The target is a spermine/spermidine acetyltransferase from the Terrabacteria group.

Target sequence: MITLKNVDYDNFWEIIDLCVYENQRDFLTSNAVSLAQAKVQQECIPLAIYNDEKPIGFAMYGIDRKDGQYWIYRFMIDRRYQSKGFGRSSFKMLTELIKQDKKYNKILLGVHKESIVAIKLYRSFGFEFNGQVNGRDHIMELNY

Starting minibinder: REELSPEERTIYIFIKGFKEYKKLPPPRDLSNGAIAAGFFLSELGVDLSDVDPDSVFSMSREEAADIYDEFAEAAKEKDPRFYFFFLHLAERLR

Co-folded model of the target and the binder:
Amino acid sequence: MITLKNVDYDNFWEIIDLCVYENQRDFLTSNAVSLAQAKVQQECIPLAIYNDEKPIGFAMYGIDRKDGQYWIYRFMIDRRYQSKGFGRSSFKMLTELIKQDKKYNKILLGVHKESIVAIKLYRSFGFEFNGQVNGRDHIMELNY
Amino acid sequence: REELSPEERTIYIFIKGFKEYKKLPPPRDLSNGAIAAGFFLSELGVDLSDVDPDSVFSMSREEAADIYDEFAEAAKEKDPRFYFFFLHLAERLR
């Protein structure tokens, strides 16, 4: 069963150890950097993704101060748990969590054009490119 | 030397991030969180304003580990999770 939990003292190290690629040593894309970001950008809400009692992934989302809309800033599943349907289940839980805030009707995210699997996943939830580009990220939005 | 280890590259990016921005842009405009991590270090009281990021290329492993020990000490009272994280990075360098 997929659940979303806060990052806390008990799971901090496990979340930092999650990685997308085998032998990844680049901390610039690590969950530790995202957790440091959340310490100084309070709009960023980090979440641990669990399957039962095991942390399997990480997400970060929030209401962005530039446009006042919900953004998904980070979404990852550890490589050991990929291709097992956990990515879809986890993304569903995250979007449903955001949709609980009935004052909003849109979710945005950025993605590299080469991220074919991620784009396919996001489209299956109703996300579509909106024509915006931010650096190397192409922006997708879900209107609900 | 021409190439940095992951731990050394992280220090380099923290210093560059700290020096490039006077204030953080919104998270939607940061495709790389390392700049925000540099601001996090300044919130811990680490002053990187006079540090040349290119000095990382000439550091020994021990000198780079000493930088992480400094980050750990700054975090010790404010964020124990990052205190242990920075100590871990120092250990990996040594």

All structures and binding effects described here are computed predictions that experiments would have to confirm.

## Design 1: position 6

With tyrosine in place of Pro6, in the binder's first helix, the modelled interface improves greatly. The proline lies against target Arg25 and Phe27, whereas the tyrosine reaches Cys19; elsewhere, binder Pro80 leaves target Tyr9. The larger ring probably covers surface that proline cannot. This becomes the running best.

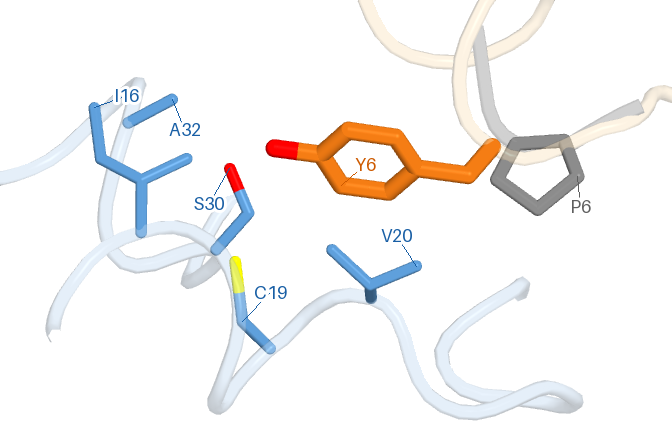
Tyrosine (orange) in place of binder Pro6 (gray), with target residues including Ile16, Cys19 and Ser30 in blue. Dashes in these pictures mark polar contacts in a single prediction; the discussion ignores those that don't recur across predictions.

## Design 2: position 27

Leucine in place of Pro27 makes the design far less likely to bind, by the model. This loop proline rests against target Glu43, Cys44 and Tyr73, and its rigid ring may help shape the loop. The variant cannot be placed reliably on the target, so proline stays.

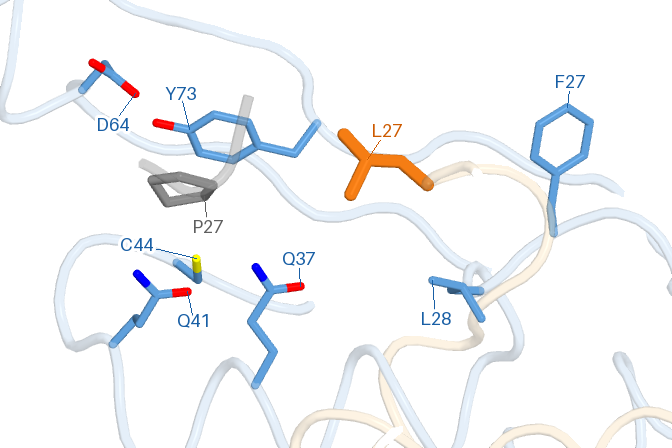
Leucine in place of binder Pro27, with target Gln41, Cys44 and Tyr73.

## Design 3: position 82

Valine in place of Phe82, in the fifth helix, comes out far behind in the prediction. The phenylalanine sits among target Phe12, Leu35 and Ala36, while the variant has no dependable docking. Valine is presumably too short to fill this hydrophobic patch.

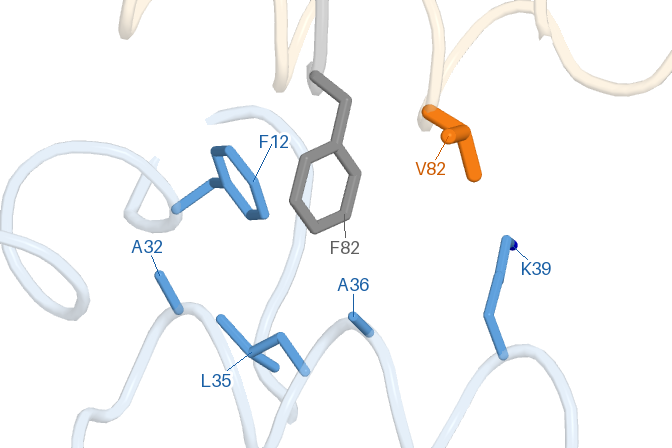
Valine in place of binder Phe82, with target Phe12, Leu35 and Ala36.

## Design 4: position 40

Leucine in place of Phe40, in the second helix, is expected to reduce affinity sharply. The ring covers target Ala36, Lys39 and Val40, and without it the binder's position is uncertain. Leucine is also hydrophobic, which suggests that the ring's size or flat face matters.

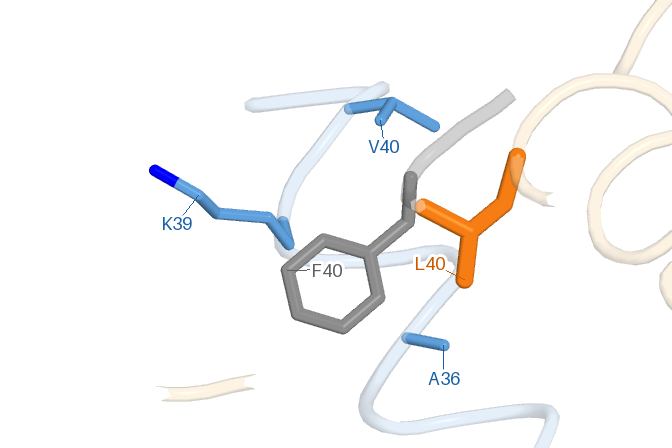
Leucine in place of binder Phe40, with target Ala36, Lys39 and Val40.

## Design 5: positions 9 and 81

With tyrosine in place of Arg9 and aspartate in place of Arg81, the modelled interface deteriorates badly. In the first helix, Arg9 contacts target Gln24, while the tyrosine only grazes Leu28. In the fifth, the aspartate keeps target Phe12, loses Tyr9 and replaces a like-charge pairing with a salt bridge to Lys39.

Binder Asp79 and Phe82 gain packing against that lysine, but contacts elsewhere with target Leu28, Gln41 and Lys66 go. Lost packing may outweigh the better charge match, though neither substitution can be blamed alone.

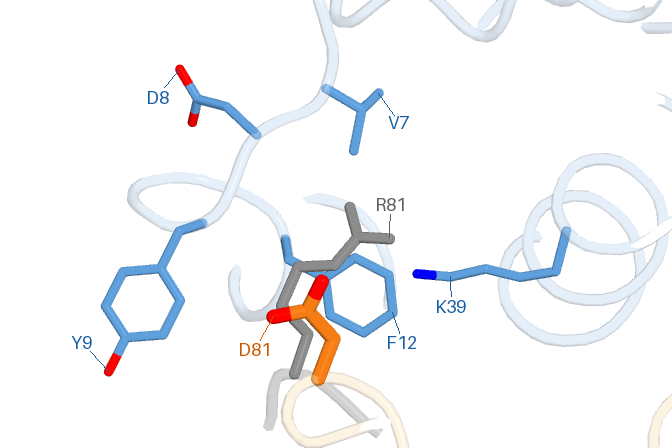
Aspartate in place of binder Arg81, with target Tyr9, Phe12 and Lys39.

## Design 6: position 88

Valine in place of His88 leaves the design much less likely to bind, by the model. The histidine, in the fifth helix, leans on target Trp13; the variant finds no convincing placement. A small branched side chain probably cannot replace that contact between rings.

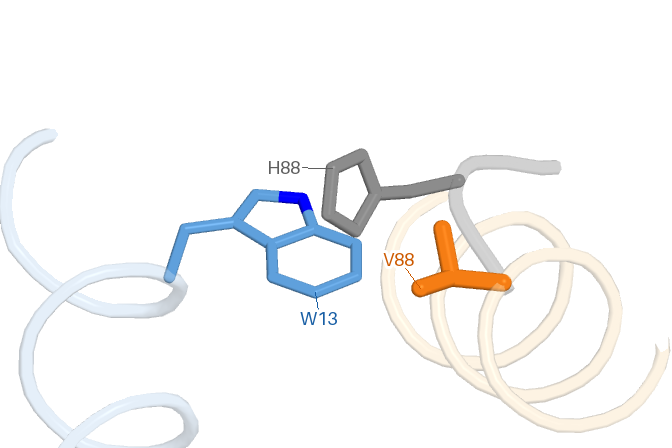
Valine in place of binder His88, with target Trp13.

## Design 7: positions 40 and 81

Methionine in place of Phe40, together with histidine in place of Arg81, falls far behind in the prediction. The original residues touch target Ala36, Lys39 and Val40, and target Tyr9 and Phe12, respectively. The new complex is too uncertain to read. Losing the Phe40 ring could explain this, as with leucine, but the histidine may contribute.

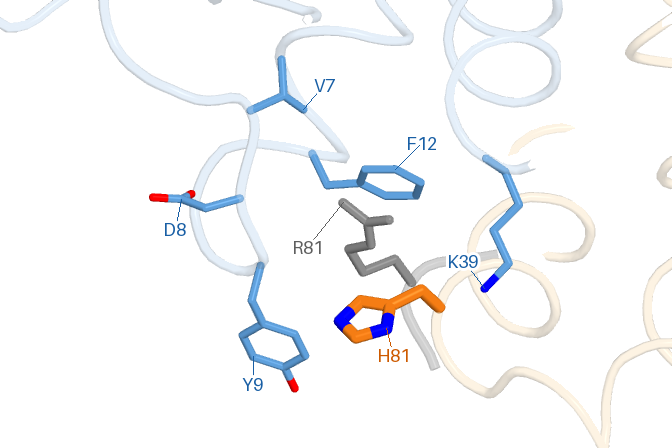
Histidine in place of binder Arg81, with target Tyr9, Phe12 and Lys39.

## Design 8: position 28

Leucine in place of Arg28 is expected to reduce affinity greatly. In the running best, this loop arginine forms salt bridges with target Asp64 and Asp67 and lies against Lys66, Trp71 and Asn134. Leucine has no charge to offer the aspartates, which may be why no clear binding arrangement emerges.

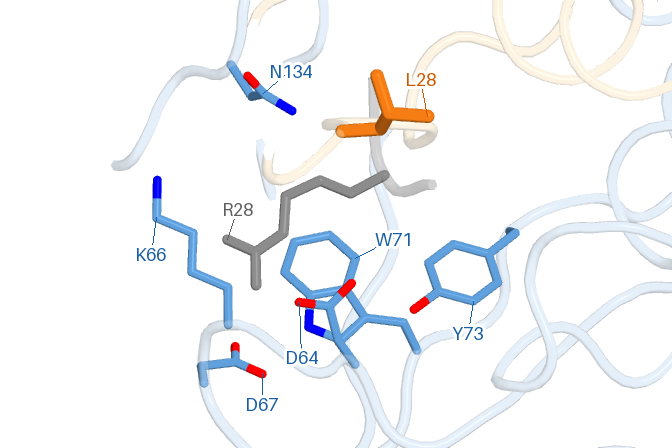
Leucine in place of binder Arg28, with target Asp64, Asp67 and Trp71.

## Design 9: position 85

Isoleucine in place of Phe85 comes out ahead in the prediction. From the fifth helix, phenylalanine touches target Trp13, Ile16 and Ala32, whereas isoleucine touches Phe12 and Ile16, and the binder shifts. Its Tyr6 now meets target Ser30, its Thr10 hydrogen-bonds to that serine, and its Ile13 moves from target Leu28 to Val33. Binder Leu24 lets go of target Val40 and Gln41.

The smaller hydrophobic side chain seems to allow a better seating of the first helix. Ile85 joins Tyr6 in the running best.

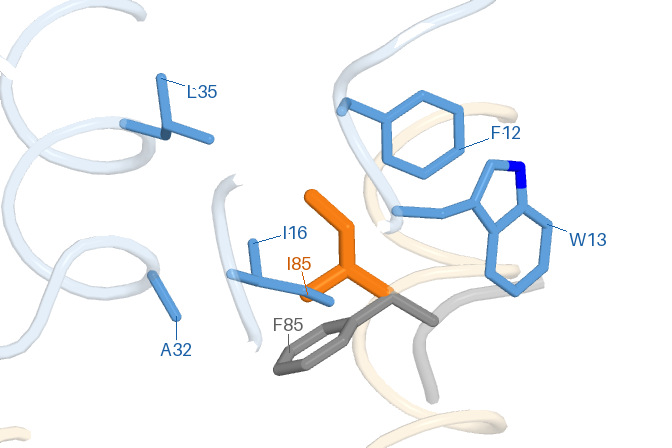
Isoleucine in place of binder Phe85, with target Phe12, Trp13 and Ile16.

## Design 10: position 32

With tyrosine in place of Asn32, the modelled interface deteriorates. The loop asparagine only brushes target Gln37, and the tyrosine settles against Gln41. However, binder Asp29 loses its salt bridge to target Lys66, binder Leu30 its backbone hydrogen bond to target Gln41, and binder Arg92 its packing against target Asp17. Accommodating the ring apparently costs more than it returns.

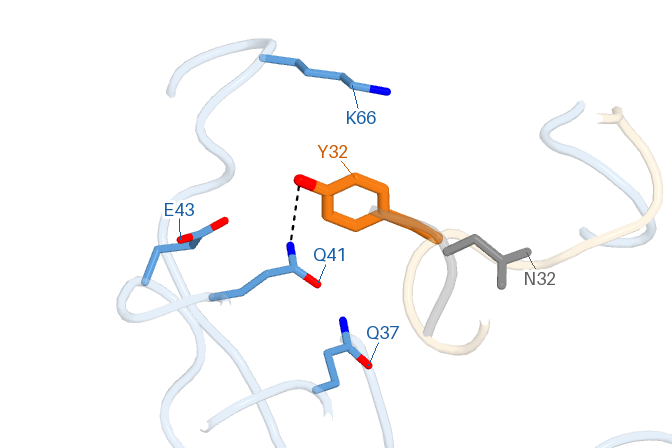
Tyrosine in place of binder Asn32, with target Gln37, Gln41 and Lys66.

## Design 11: positions 13 and 39

Glutamine in place of Ile13 and lysine in place of Phe39 are together expected to enhance affinity. In the first helix, glutamine keeps the contact with target Val33 and adds a hydrogen bond to the backbone of Ser30. In the second, lysine lies against target Val40, as phenylalanine does. Binder Leu30 and Ala36 lose contacts with target Gln41.

The new hydrogen bond is a plausible contributor, but the two effects cannot be separated. Both substitutions enter the running best.

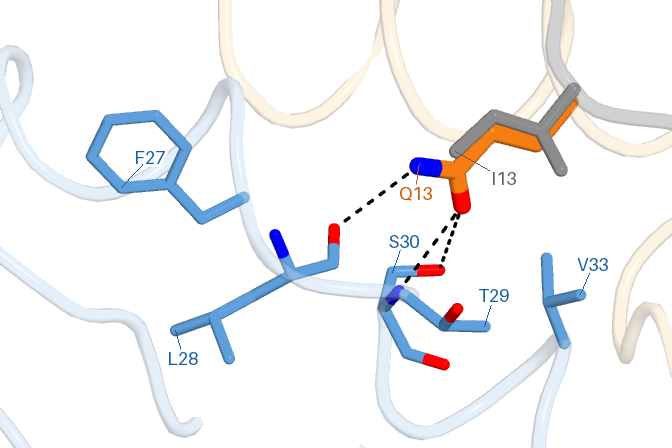
Glutamine in place of binder Ile13, with target Ser30 and Val33.

## Design 12: position 3

Serine in place of Glu3 comes out about level in the prediction. The glutamate, in the binder's N-terminal loop, sits near the like charge of target Glu22, while serine makes no lasting contact. Any repulsion seems to cost little, and the running best keeps Glu3.

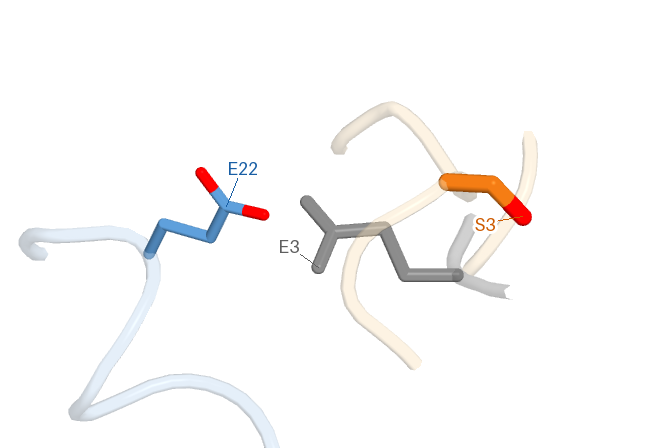
Serine in place of binder Glu3, with target Glu22.

## Design 13: position 3

Asparagine in place of Glu3 leaves predicted affinity essentially unchanged. It too removes the charge near target Glu22 without finding a stable partner, suggesting that this position is peripheral. It is not carried forward.

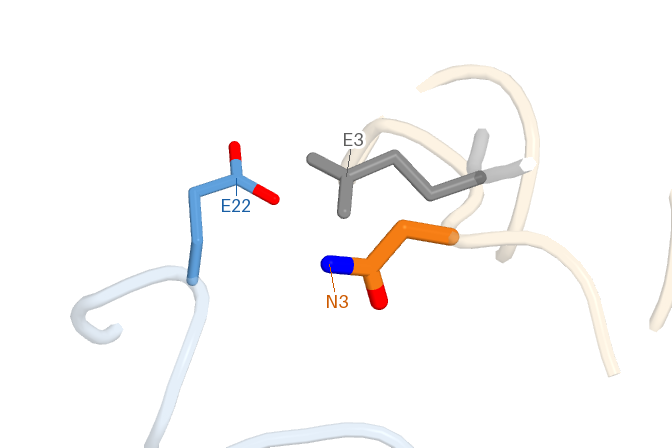
Asparagine in place of binder Glu3, with target Glu22.

## Design 14: position 31

Threonine in place of Ser31 makes the design less likely to bind, by the model. The loop serine has no persistent contact with the target, and threonine only skims target Asp137. These contacts do not explain the loss.

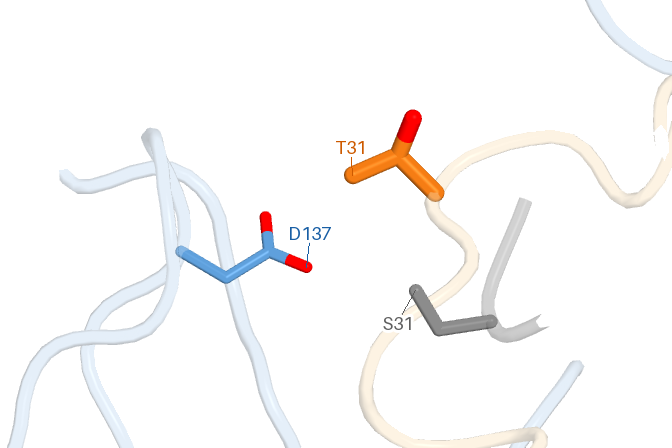
Threonine in place of binder Ser31, with target Asp137.

## Design 15: position 14

Leucine in place of Phe14, in the first helix, is expected to reduce affinity. The ring spans target Val33 and Ala36, but leucine reaches only Val33. The lost coverage probably matters more than a new contact between binder Leu30 and target Gln41.

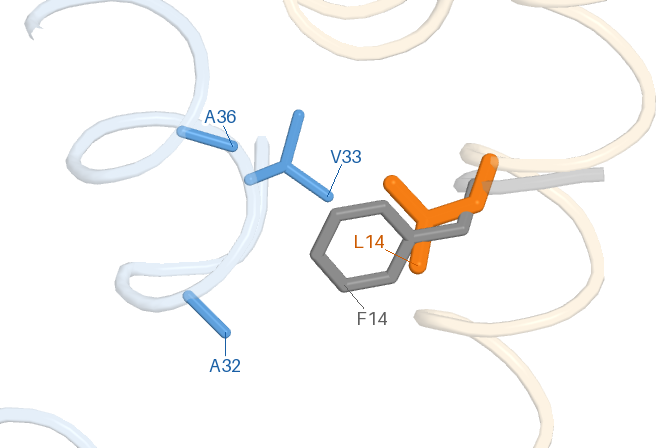
Leucine in place of binder Phe14, with target Val33 and Ala36.

## Design 16: position 36

Aspartate in place of Ala36, in the binder's second helix, comes out behind in the prediction. Alanine touches target Gln37, and aspartate adds Val40. The preceding binder loop gains contacts with target Asp64, Trp71 and Arg74, but its Asp29 loses the salt bridge to target Lys66. The cost may lie in that loss, or in pressing a charge against valine.

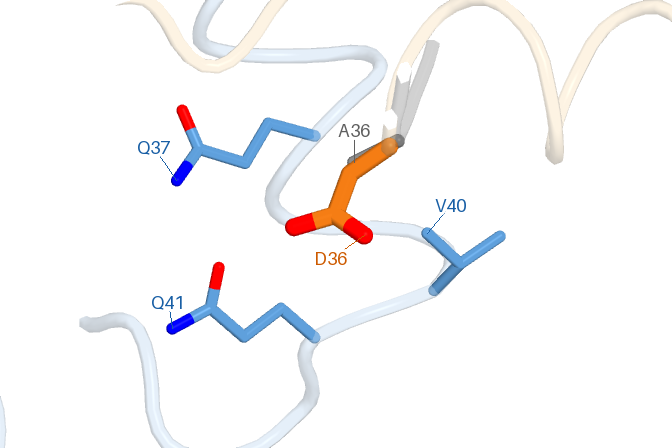
Aspartate in place of binder Ala36, with target Gln37, Val40 and Gln41.

## Design 17: position 79

With leucine in place of Asp79, the modelled interface deteriorates. This loop aspartate forms a salt bridge with target Lys39, whereas leucine merely rests against it. New packing by binder Glu3 and Leu30, against target Glu22 and Gln41 respectively, does not appear to make up for the charge pair.

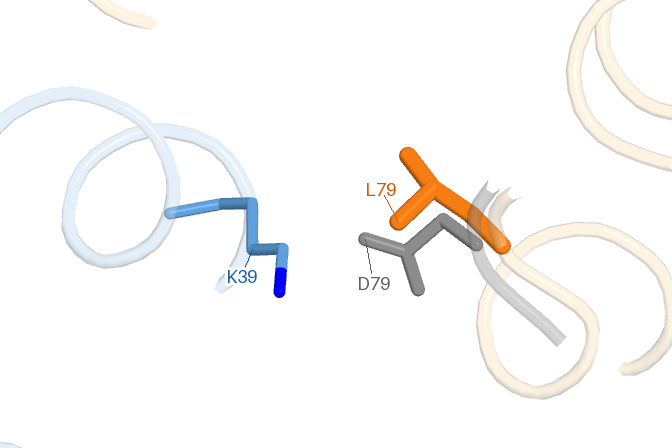
Leucine in place of binder Asp79, with target Lys39.

## What the target wants

The best overall is design 11, which carries Tyr6, Gln13, Lys39 and Ile85 and comes out far ahead of the start in the prediction, with a confidently modelled interface.

Final sequence: REELSYEERTIYQFIKGFKEYKKLPPPRDLSNGAIAAGKFLSELGVDLSDVDPDSVFSMSREEAADIYDEFAEAAKEKDPRFYFIFLHLAERLR

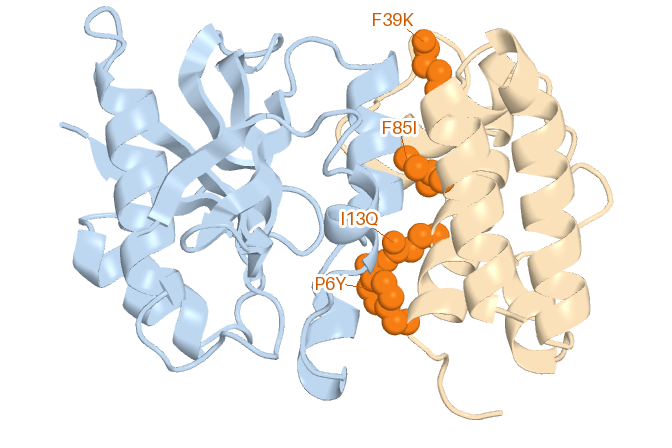
The final complex, with the target pale blue, the binder pale orange and side chains that differ from the start as orange spheres.

The predictions favor a binder that covers the target's helical surface from Phe12, Trp13 and Ile16 across to Val33, Leu35, Ala36 and Val40. On the binder, that means rings at Phe14, Phe40, Phe82 and His88, all of which fare worse with aliphatic replacements. Bigger is not always better, since position 85 prefers isoleucine to phenylalanine. Position 6 prefers tyrosine to proline.

Around this core, the favored design pairs polar groups: binder Thr10 and Gln13 hydrogen-bond to target Ser30, and binder Arg9, Asp29, Asp79 and Arg92 form salt bridges with target Asp26, Lys66, Lys39 and Asp17, respectively. Of these, only Asp79 is tested alone; binder Gln13 and Lys39 are supported only as a pair.

The predictions argue against aspartate at binder position 36, threonine at 31 and tyrosine at 32. They also favor keeping Pro27 and Arg28, although both are tested before the binder shifts and neither is among the final contacts. Added contacts alone are a poor guide, especially when they come at the expense of an existing salt bridge.